# Designing an antibody Fv against RepC

The target is RepC, a replication initiation protein from Rhizobium; the sequence used here may represent a single domain. The binding site is a mostly helical surface that mixes charged, polar and hydrophobic side chains.

Target sequence: MPDDDIVNVSLPLLRSALVHLSQMVPEVFDHWAVFRSSGGLLCRLCYVNPQVYQEAVEVLGQDLAIVALALTAERNADGSVLNPGGYLRELINRRRQGTLRLSRSLFGMASSIRKVH

The binder is an antibody Fv with a heavy chain (HC) and a light chain (LC), each numbered sequentially rather than by an antibody convention. Residues labelled HC or LC belong to the binder, and all others to RepC.

Starting design: VH: DVQLQESGPSLVKPSQTLSLTCSVTGDIYLVKNPSWIRKFPGNRLEYMGYVNKDGDSVYNPSLKSRISITRDTSKNQYYLDLNSVTTEDTATYYCANVTLTYWGQGTLVTVSA VL: DIVLTQSPATLSVTPGNSVSLSCRASQSVSSILHWYQQKSHESPRLLIKYASYRASGIPSRFRGRGRGTRFRLSINSVETEDFGMYFCQQDSEFDVTFGGGTKLEIK

In silico complex, binder last:
Amino acid sequence: MPDDDIVNVSLPLLRSALVHLSQMVPEVFDHWAVFRSSGGLLCRLCYVNPQVYQEAVEVLGQDLAIVALALTAERNADGSVLNPGGYLRELINRRRQGTLRLSRSLFGMASSIRKVH
Amino acid sequence: DVQLQESGPSLVKPSQTLSLTCSVTGDIYLVKNPSWIRKFPGNRLEYMGYVNKDGDSVYNPSLKSRISITRDTSKNQYYLDLNSVTTEDTATYYCANVTLTYWGQGTLVTVSA
Amino acid sequence: DIVLTQSPATLSVTPGNSVSLSCRASQSVSSILHWYQQKSHESPRLLIKYASYRASGIPSRFRGRGRGTRFRLSINSVETEDFGMYFCQQDSEFDVTFGGGTKLEIK
Repeated sequence: MPDDDIVNVSLPLLRSALVHLSQMVPEVFDHWAVFRSSGGLLCRLCYVNPQVYQEAVEVLGQDLAIVALALTAERNADGSVLNPGGYLRELINRRRQGTLRLSRSLFGMASSIRKVH
Repeated sequence: DVQLQESGPSLVKPSQTLSLTCSVTGDIYLVKNPSWIRKFPGNRLEYMGYVNKDGDSVYNPSLKSRISITRDTSKNQYYLDLNSVTTEDTATYYCANVTLTYWGQGTLVTVSA
Repeated sequence: DIVLTQSPATLSVTPGNSVSLSCRASQSVSSILHWYQQKSHESPRLLIKYASYRASGIPSRFRGRGRGTRFRLSINSVETEDFGMYFCQQDSEFDVTFGGGTKLEIK
């Protein structure tokens, strides 16, 4: 598949991949306009400095940045990321290097959750 | 289908610490990171702050030297401490979820000599 | 801090008529503005989220519009249960603030 990180990311995919966020703040996935506007909420939820998120918006564009932030918040909520600001910076760096694969990560997370209980 | 309930003393003397508890029942996943909000006489609302699952706190800067929000996840209880109160801290205190969708019923705390 | 200024402070209306309440932000909050109703002795009730989306269970006579610094809440054909306080709230970034409120009362 081409390396197009946003084209196939849907609200249903986000709900199924980001299970902790879907339990905690289900309403952010009601509409793309709401999700796109959830940066402040998600930064508070996972304690990310807003300046790091603003850098994400500058480098990734708004739609990819909010997806990156949501992934960061999810991994902080599930305990796999202890430094969410650093994690988001790493996603920004992967974008600058052309190695960022958010949609692939989301599809993998959605598939893995079906298997784990 | 989540219930939040504030509890604590209704009267506190100046210079003391105001201490409140938010108890969460029902669908507790909707209220994992509760916020505290207060309403003053005259209907002014003020967001006070919250604490995340890791104990990191986001406080209203006007309160940052006096406020502490903590939790006991084993009891689904969340605590507000406000130090060195004055009569200007008289208000109804609410807990709510992080999106401010689900609110407790509120508890009036009067600060009076 | 982002200051939200609500106007008017009090709005008197006969049931059946329509009203519009204003909320103005001191700087842009994009669409990150929410509306609450609070009746006497009750907790705030979320009406409108993100400027224009009705919360669950909110009647269609409540409509929100706006973007940036100017927002309005409209109540079409006011009913007797609608009287009370109305607040706007924004939560962009770390800054969570509320407007001063509009009291909707019977004329």

The site spans parts of RepC from Gln23 to Pro50, along with Asn76 and Ala77. The starting HC reaches Gln23 through Glu27, Leu41, Arg44, Leu45, Tyr47, Asn76 and Ala77. The LC meets the stretch from Asp30 to Ser37, as well as Cys43, Arg44 and Pro50.

Every structure and binding effect described here is an in silico prediction, with no measurement behind it. Each round modifies the incumbent, the best design so far, and is judged against it.

## Round 1

What happens when LC Asp91→Tyr and LC Phe94→Trp are made together in CDR-L3?

Result: The variant underperforms the incumbent in silico by a wide margin and is discarded. In the incumbent, LC Asp91 forms a salt bridge with Arg44, while LC Phe94 rests against Cys43, Arg44 and Pro50. The variant yields no reliable bound structure. Tyrosine cannot supply the negative charge, and tryptophan may crowd the space that phenylalanine occupies, but the paired test cannot apportion the blame.

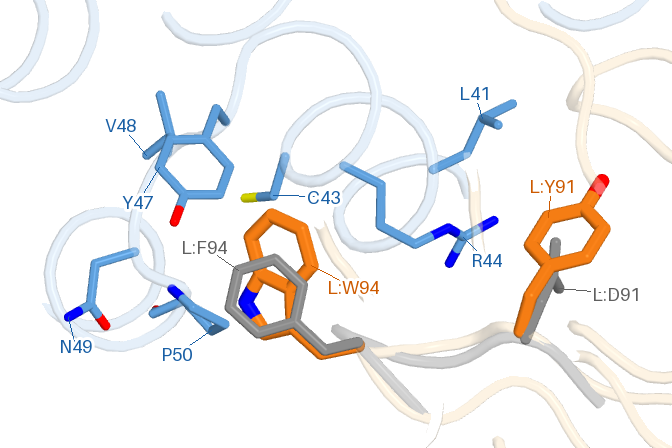
LC Asp91→Tyr and LC Phe94→Trp are overlaid on the earlier design's pose near Cys43, Arg44 and Pro50, with old side chains in gray, new ones in orange and target residues in blue. Here and below, any dashes link polar atoms that lie close in one sampled model; some don't hold up in repeat predictions, and the text doesn't count them.

## Round 2

How does HC Tyr50→Glu, in CDR-H2, affect the design?

Result: It underperforms in silico, so the tyrosine stays. HC Tyr50 lies against Arg44 and hydrogen-bonds to its backbone, whereas the glutamate variant cannot be placed with confidence. An acid might seem a natural partner for arginine, but Arg44 already has one in LC Asp91. The ring's broad surface and its ability to donate a hydrogen bond probably matter more here than another charge.

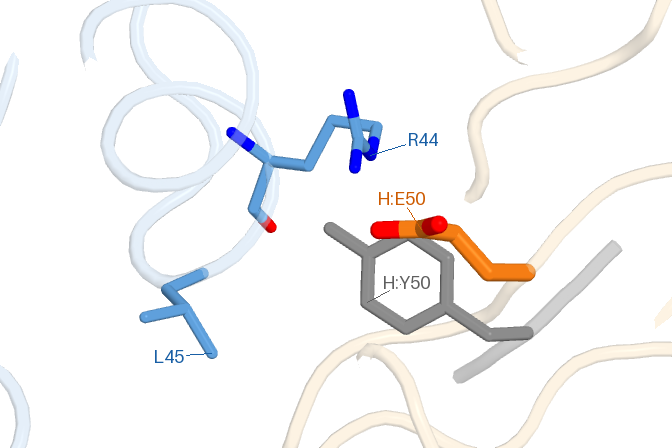
HC Tyr50→Glu is shown with Arg44 and Leu45.

## Round 3

What is the effect of LC Tyr53→Phe in CDR-L2?

Result: The two designs perform about equally in silico, and the incumbent is retained. LC Tyr53 touches His31, Ala33 and Val34. Phenylalanine keeps His31 and Val34 but loses Ala33. This suggests that the ring does the useful work, with little contribution from the hydroxyl.

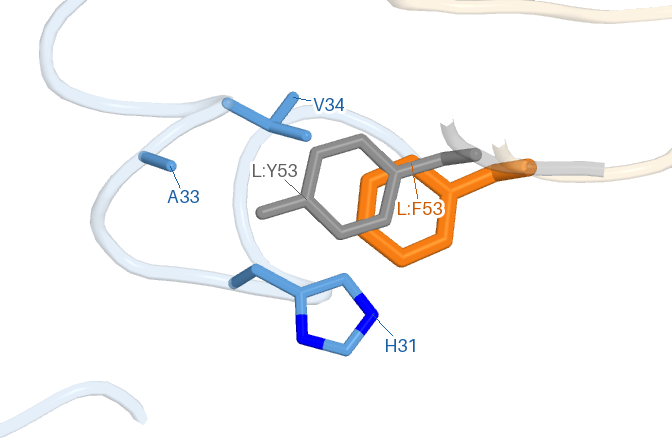
LC Tyr53→Phe is shown beside His31, Ala33 and Val34.

## Round 4

How does the design respond to HC Thr99→His in CDR-H3?

Result: The incumbent outperforms this variant in silico and remains in place. HC Thr99 nestles among Val25, Glu27 and Leu41 and forms a hydrogen bond to Glu27. With histidine, the modelled binding mode becomes uncertain. Threonine combines a hydroxyl and a methyl group in a small volume, which suits such mixed surroundings; an imidazole ring may be too large or poorly angled.

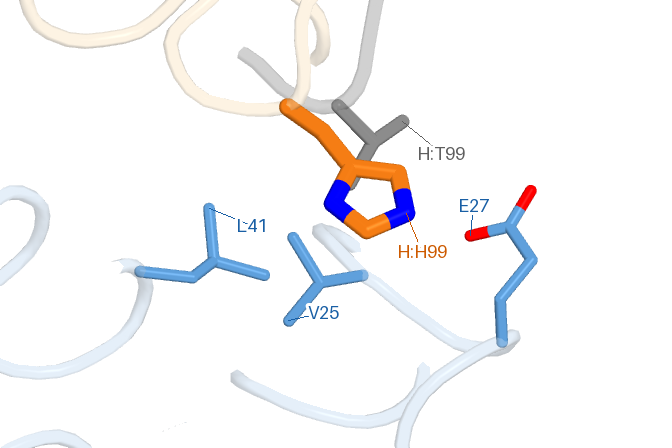
HC Thr99→His is shown with Val25, Glu27 and Leu41.

## Round 5

What follows from LC Val96→Trp in CDR-L3?

Result: Tryptophan underperforms valine in silico and is not adopted. LC Val96 sits against Arg44, but no dependable complex emerges after the substitution. Although tryptophan often stacks well with arginine, several binder side chains already surround this one, and there is plausibly no room for an indole.

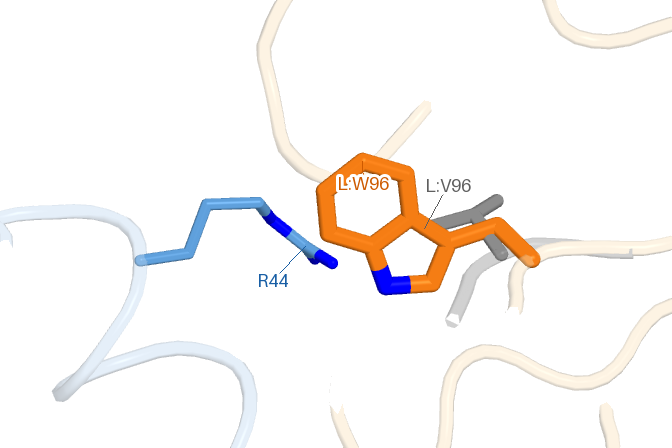
LC Val96→Trp is shown next to Arg44.

## Round 6

How does HC Asp56→Asn, in CDR-H2, compare?

Result: This variant outperforms the incumbent in silico and replaces it. Both aspartate and asparagine lie against Tyr47, so the contacts do not explain the gain. The substitution keeps the shape while removing a charge, and a neutral amide may be easier to shield from water beside an aromatic ring.

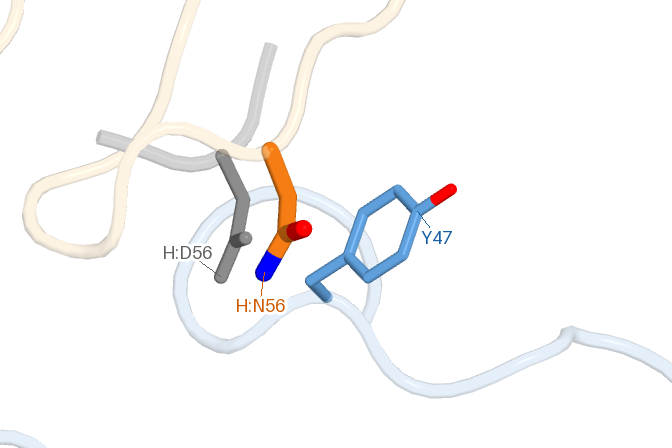
HC Asp56→Asn is shown beside Tyr47.

## Round 7

What does LC Ile32→Asp do in CDR-L1?

Result: The variant is roughly level with the incumbent in silico, and isoleucine is kept. LC Ile32 leans on Ser37, while aspartate only grazes Ser37 and Gly40. Elsewhere, LC Asp91 gains packing and a backbone hydrogen bond with Arg44, and LC Phe94 reaches Val48. These gains may offset the loss, or the original contact may simply count for little.

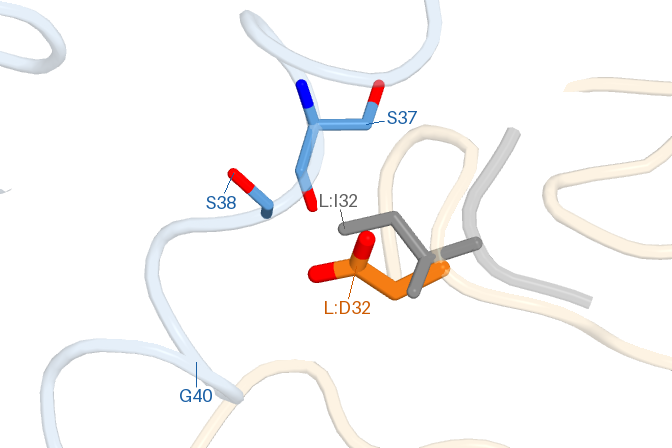
LC Ile32→Asp is shown near Ser37, Ser38 and Gly40.

## Round 8

What happens when HC Thr101→Gln in CDR-H3 accompanies LC Tyr50→Trp in CDR-L2?

Result: In silico, the pair underperforms severely, and neither substitution is kept. In the incumbent, HC Thr101 hydrogen-bonds to Glu27, and LC Tyr50 covers Val34 and Ser37. The variant has no trustworthy pose to inspect. The longer glutamine could misplace the hydrogen bond, and the wider tryptophan could collide with the helix; either or both might be responsible.

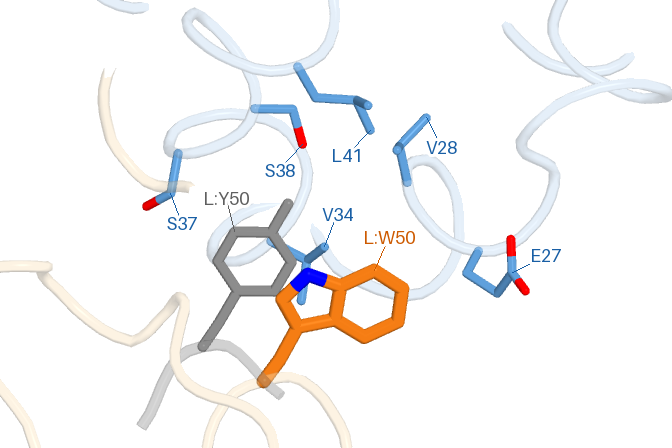
LC Tyr50→Trp is shown with nearby target residues including Val34, Ser37 and Leu41.

## Round 9

How does HC Val98→Ile, in CDR-H3, fare?

Result: Isoleucine outperforms valine in silico, giving a new incumbent. In the preceding design, HC Val98 contacts only Leu41. Isoleucine extends to Arg44 and Leu45 as well, and LC Val96 regains its contact with Arg44. The extra carbon appears to fill space between the leucines and the nonpolar part of the arginine, while preserving valine's branching near the backbone.

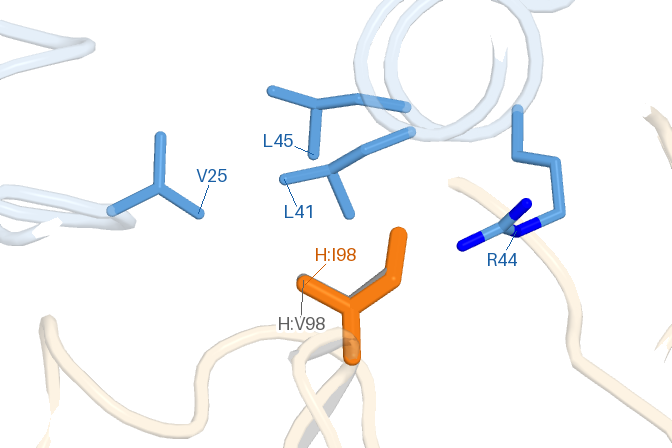
HC Val98→Ile is shown among Val25, Leu41, Arg44 and Leu45.

## Round 10

What comes of combining LC Val29→Ile in CDR-L1 with LC Glu93→Thr in CDR-L3?

Result: Together they outperform the incumbent in silico, and both are carried forward. LC position 29 makes no lasting contact with RepC as either residue. At LC position 93, glutamate and threonine make the same backbone hydrogen bond to Arg44. The contacts therefore leave the improvement unexplained. Better support for the loops or the removal of a charge could contribute, but neither substitution is tested alone.

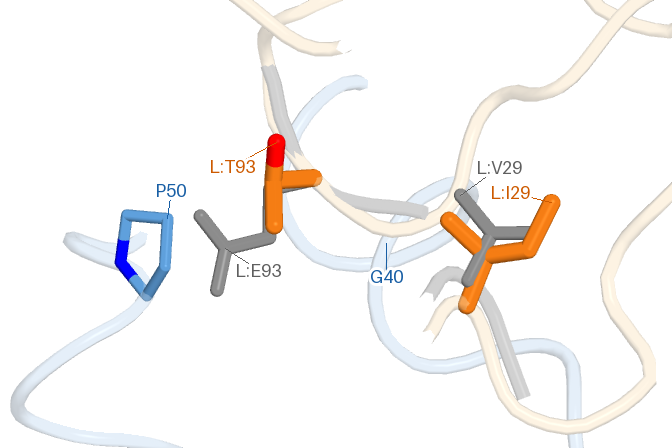
LC Glu93→Thr and LC Val29→Ile are shown with Gly40 and Pro50.

## Round 11

What is the outcome of LC Phe94→Asp in CDR-L3?

Result: The substitution underperforms in silico and is dropped. LC Phe94 now spans Cys43, Arg44, Tyr47 and Pro50, of which aspartate retains only Pro50. LC Asp91 also stops packing against Arg44. A small charged group seems a poor replacement for a ring on this largely nonpolar patch, even with an arginine nearby.

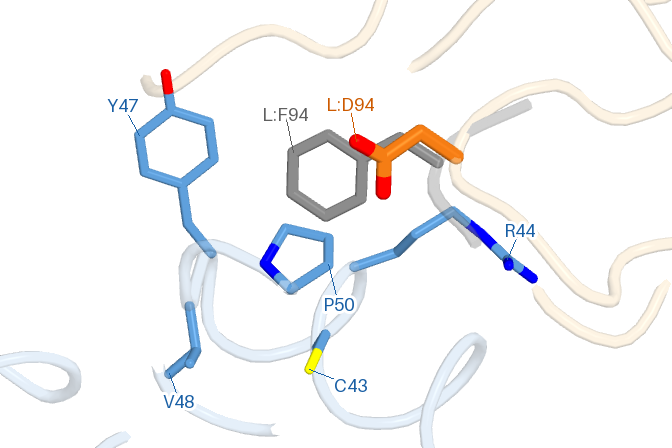
LC Phe94→Asp is shown with Cys43, Arg44, Tyr47, Val48 and Pro50.

## Round 12

How does HC Val58→Ser, in CDR-H2, change the prediction?

Result: With serine the design underperforms in silico, so valine remains. HC Val58 presses against Tyr47, but serine makes no persistent target contact. The backbone hydrogen bond between LC Asp91 and Arg44 also disappears. Valine's methyl groups probably give the Tyr47 ring a nonpolar support that the smaller, polar serine cannot provide.

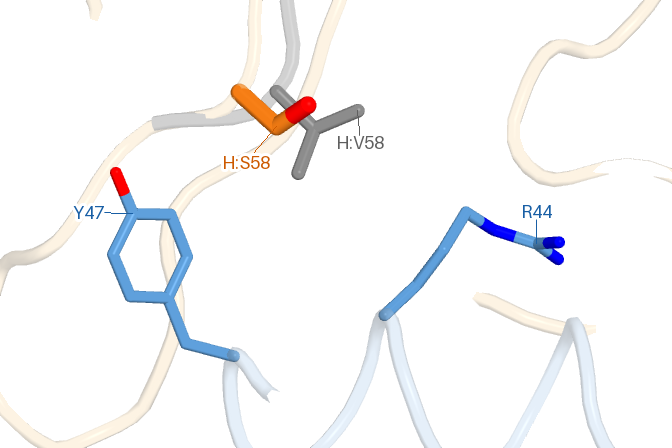
HC Val58→Ser is shown near Arg44 and Tyr47.

## Round 13

What happens with HC Ile98→Val, which restores the starting residue in CDR-H3?

Result: The reversion underperforms the incumbent in silico, and isoleucine is retained. Valine keeps Leu41 but gives up Arg44 and Leu45. This mirrors round 9 in a design with a different LC, strengthening the inference that the extra carbon fills useful space.

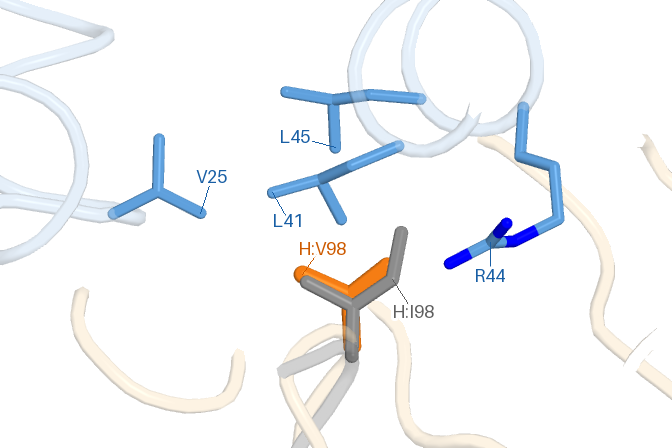
HC Ile98→Val is shown among Val25, Leu41, Arg44 and Leu45.

## Round 14

How do HC Asn52→Arg in CDR-H2 and LC Ser92→Ala in CDR-L3 perform together?

Result: This combination underperforms in silico and is set aside. HC Asn52 lightly brushes the stretch from Arg44 to Tyr47, and arginine settles against Tyr47. LC Ser92 has a marginal contact with Gly40 that alanine lacks.

Meanwhile, HC Asn56 loses Tyr47, HC Asp54 loses its hydrogen bond to Asn76, and the backbone hydrogen bond between LC Asp91 and Arg44 goes too. The long arginine may displace its neighbours, and the alanine may alter CDR-L3, but their effects cannot be separated.

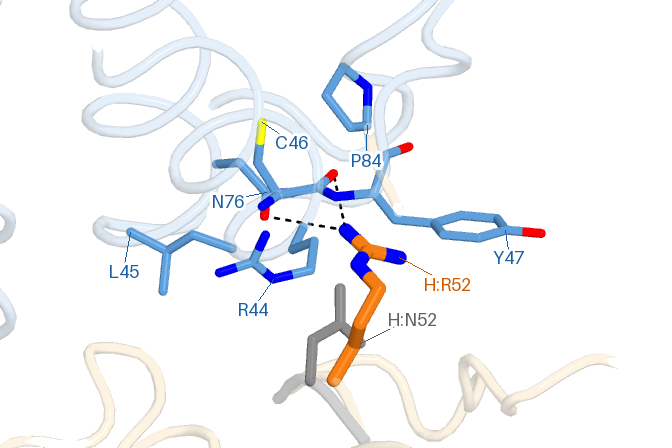
HC Asn52→Arg is shown with target residues including Arg44, Tyr47 and Asn76.

## Round 15

What does LC Tyr53→Ser do in CDR-L2?

Result: It heavily underperforms the incumbent in silico, so tyrosine stays. The contacts with His31, Ala33 and Val34 all vanish. Farther away, the hydrogen bond from HC Thr101 to Glu27 is lost, as is the backbone hydrogen bond between LC Asp91 and Arg44. Since phenylalanine is tolerated in round 3, the ring appears to be what matters, perhaps by steadying the whole Fv on its site.

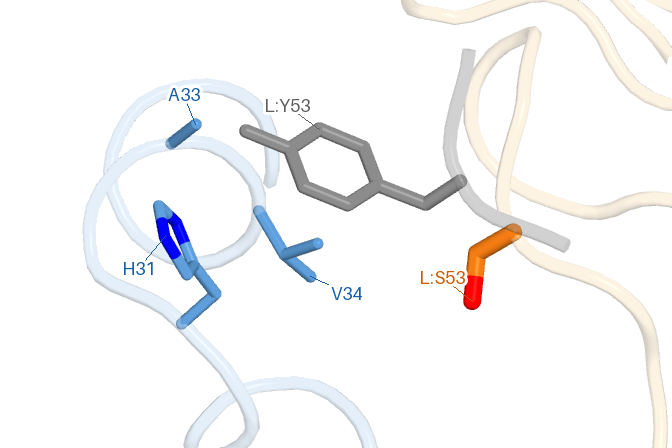
LC Tyr53→Ser is shown beside His31, Ala33 and Val34.

## The final design

The best design overall comes from round 10 and carries HC Asp56→Asn, HC Val98→Ile, LC Val29→Ile and LC Glu93→Thr. It far outperforms the starting design in silico, and its interface is predicted with confidence.

Final sequence: VH: DVQLQESGPSLVKPSQTLSLTCSVTGDIYLVKNPSWIRKFPGNRLEYMGYVNKDGNSVYNPSLKSRISITRDTSKNQYYLDLNSVTTEDTATYYCANITLTYWGQGTLVTVSA VL: DIVLTQSPATLSVTPGNSVSLSCRASQSISSILHWYQQKSHESPRLLIKYASYRASGIPSRFRGRGRGTRFRLSINSVETEDFGMYFCQQDSTFDVTFGGGTKLEIK

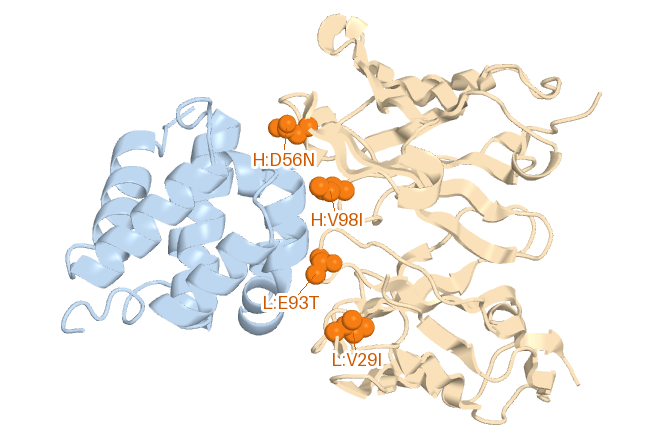
The whole final complex is shown with the target in pale blue, the binder in pale orange and the side chains that differ from the start as orange spheres.

## What RepC wants from a binder

The predictions favor a close-fitting enclosure around Arg44. LC Asp91 supplies the opposite charge, HC Tyr50 and LC Phe94 supply rings, and LC Val96 adds a compact hydrophobic group. At HC position 98, isoleucine is preferred to valine, apparently because it reaches Arg44 and Leu45 as well as Leu41.

Beside Tyr47, they favor nonpolar valine at HC position 58 and neutral asparagine at HC position 56. His31 and Val34 call for an aromatic ring at LC position 53, either tyrosine or phenylalanine. Glu27 is served by the small hydroxyl-bearing HC Thr99 and HC Thr101, though only the former is tested alone. The modelled salt bridge from LC Lys49 to Asp30 and the hydrogen bonds from HC Lys53 and HC Asp54 to Asn76 go untested by direct substitution.

The predictions disfavor trading the rings beside Arg44 for acids, shrinking LC Tyr53 or HC Val58 to serine, and forcing bulky rings into HC position 99 or LC position 96. The substitutions they favor are modest ones that preserve the existing fit.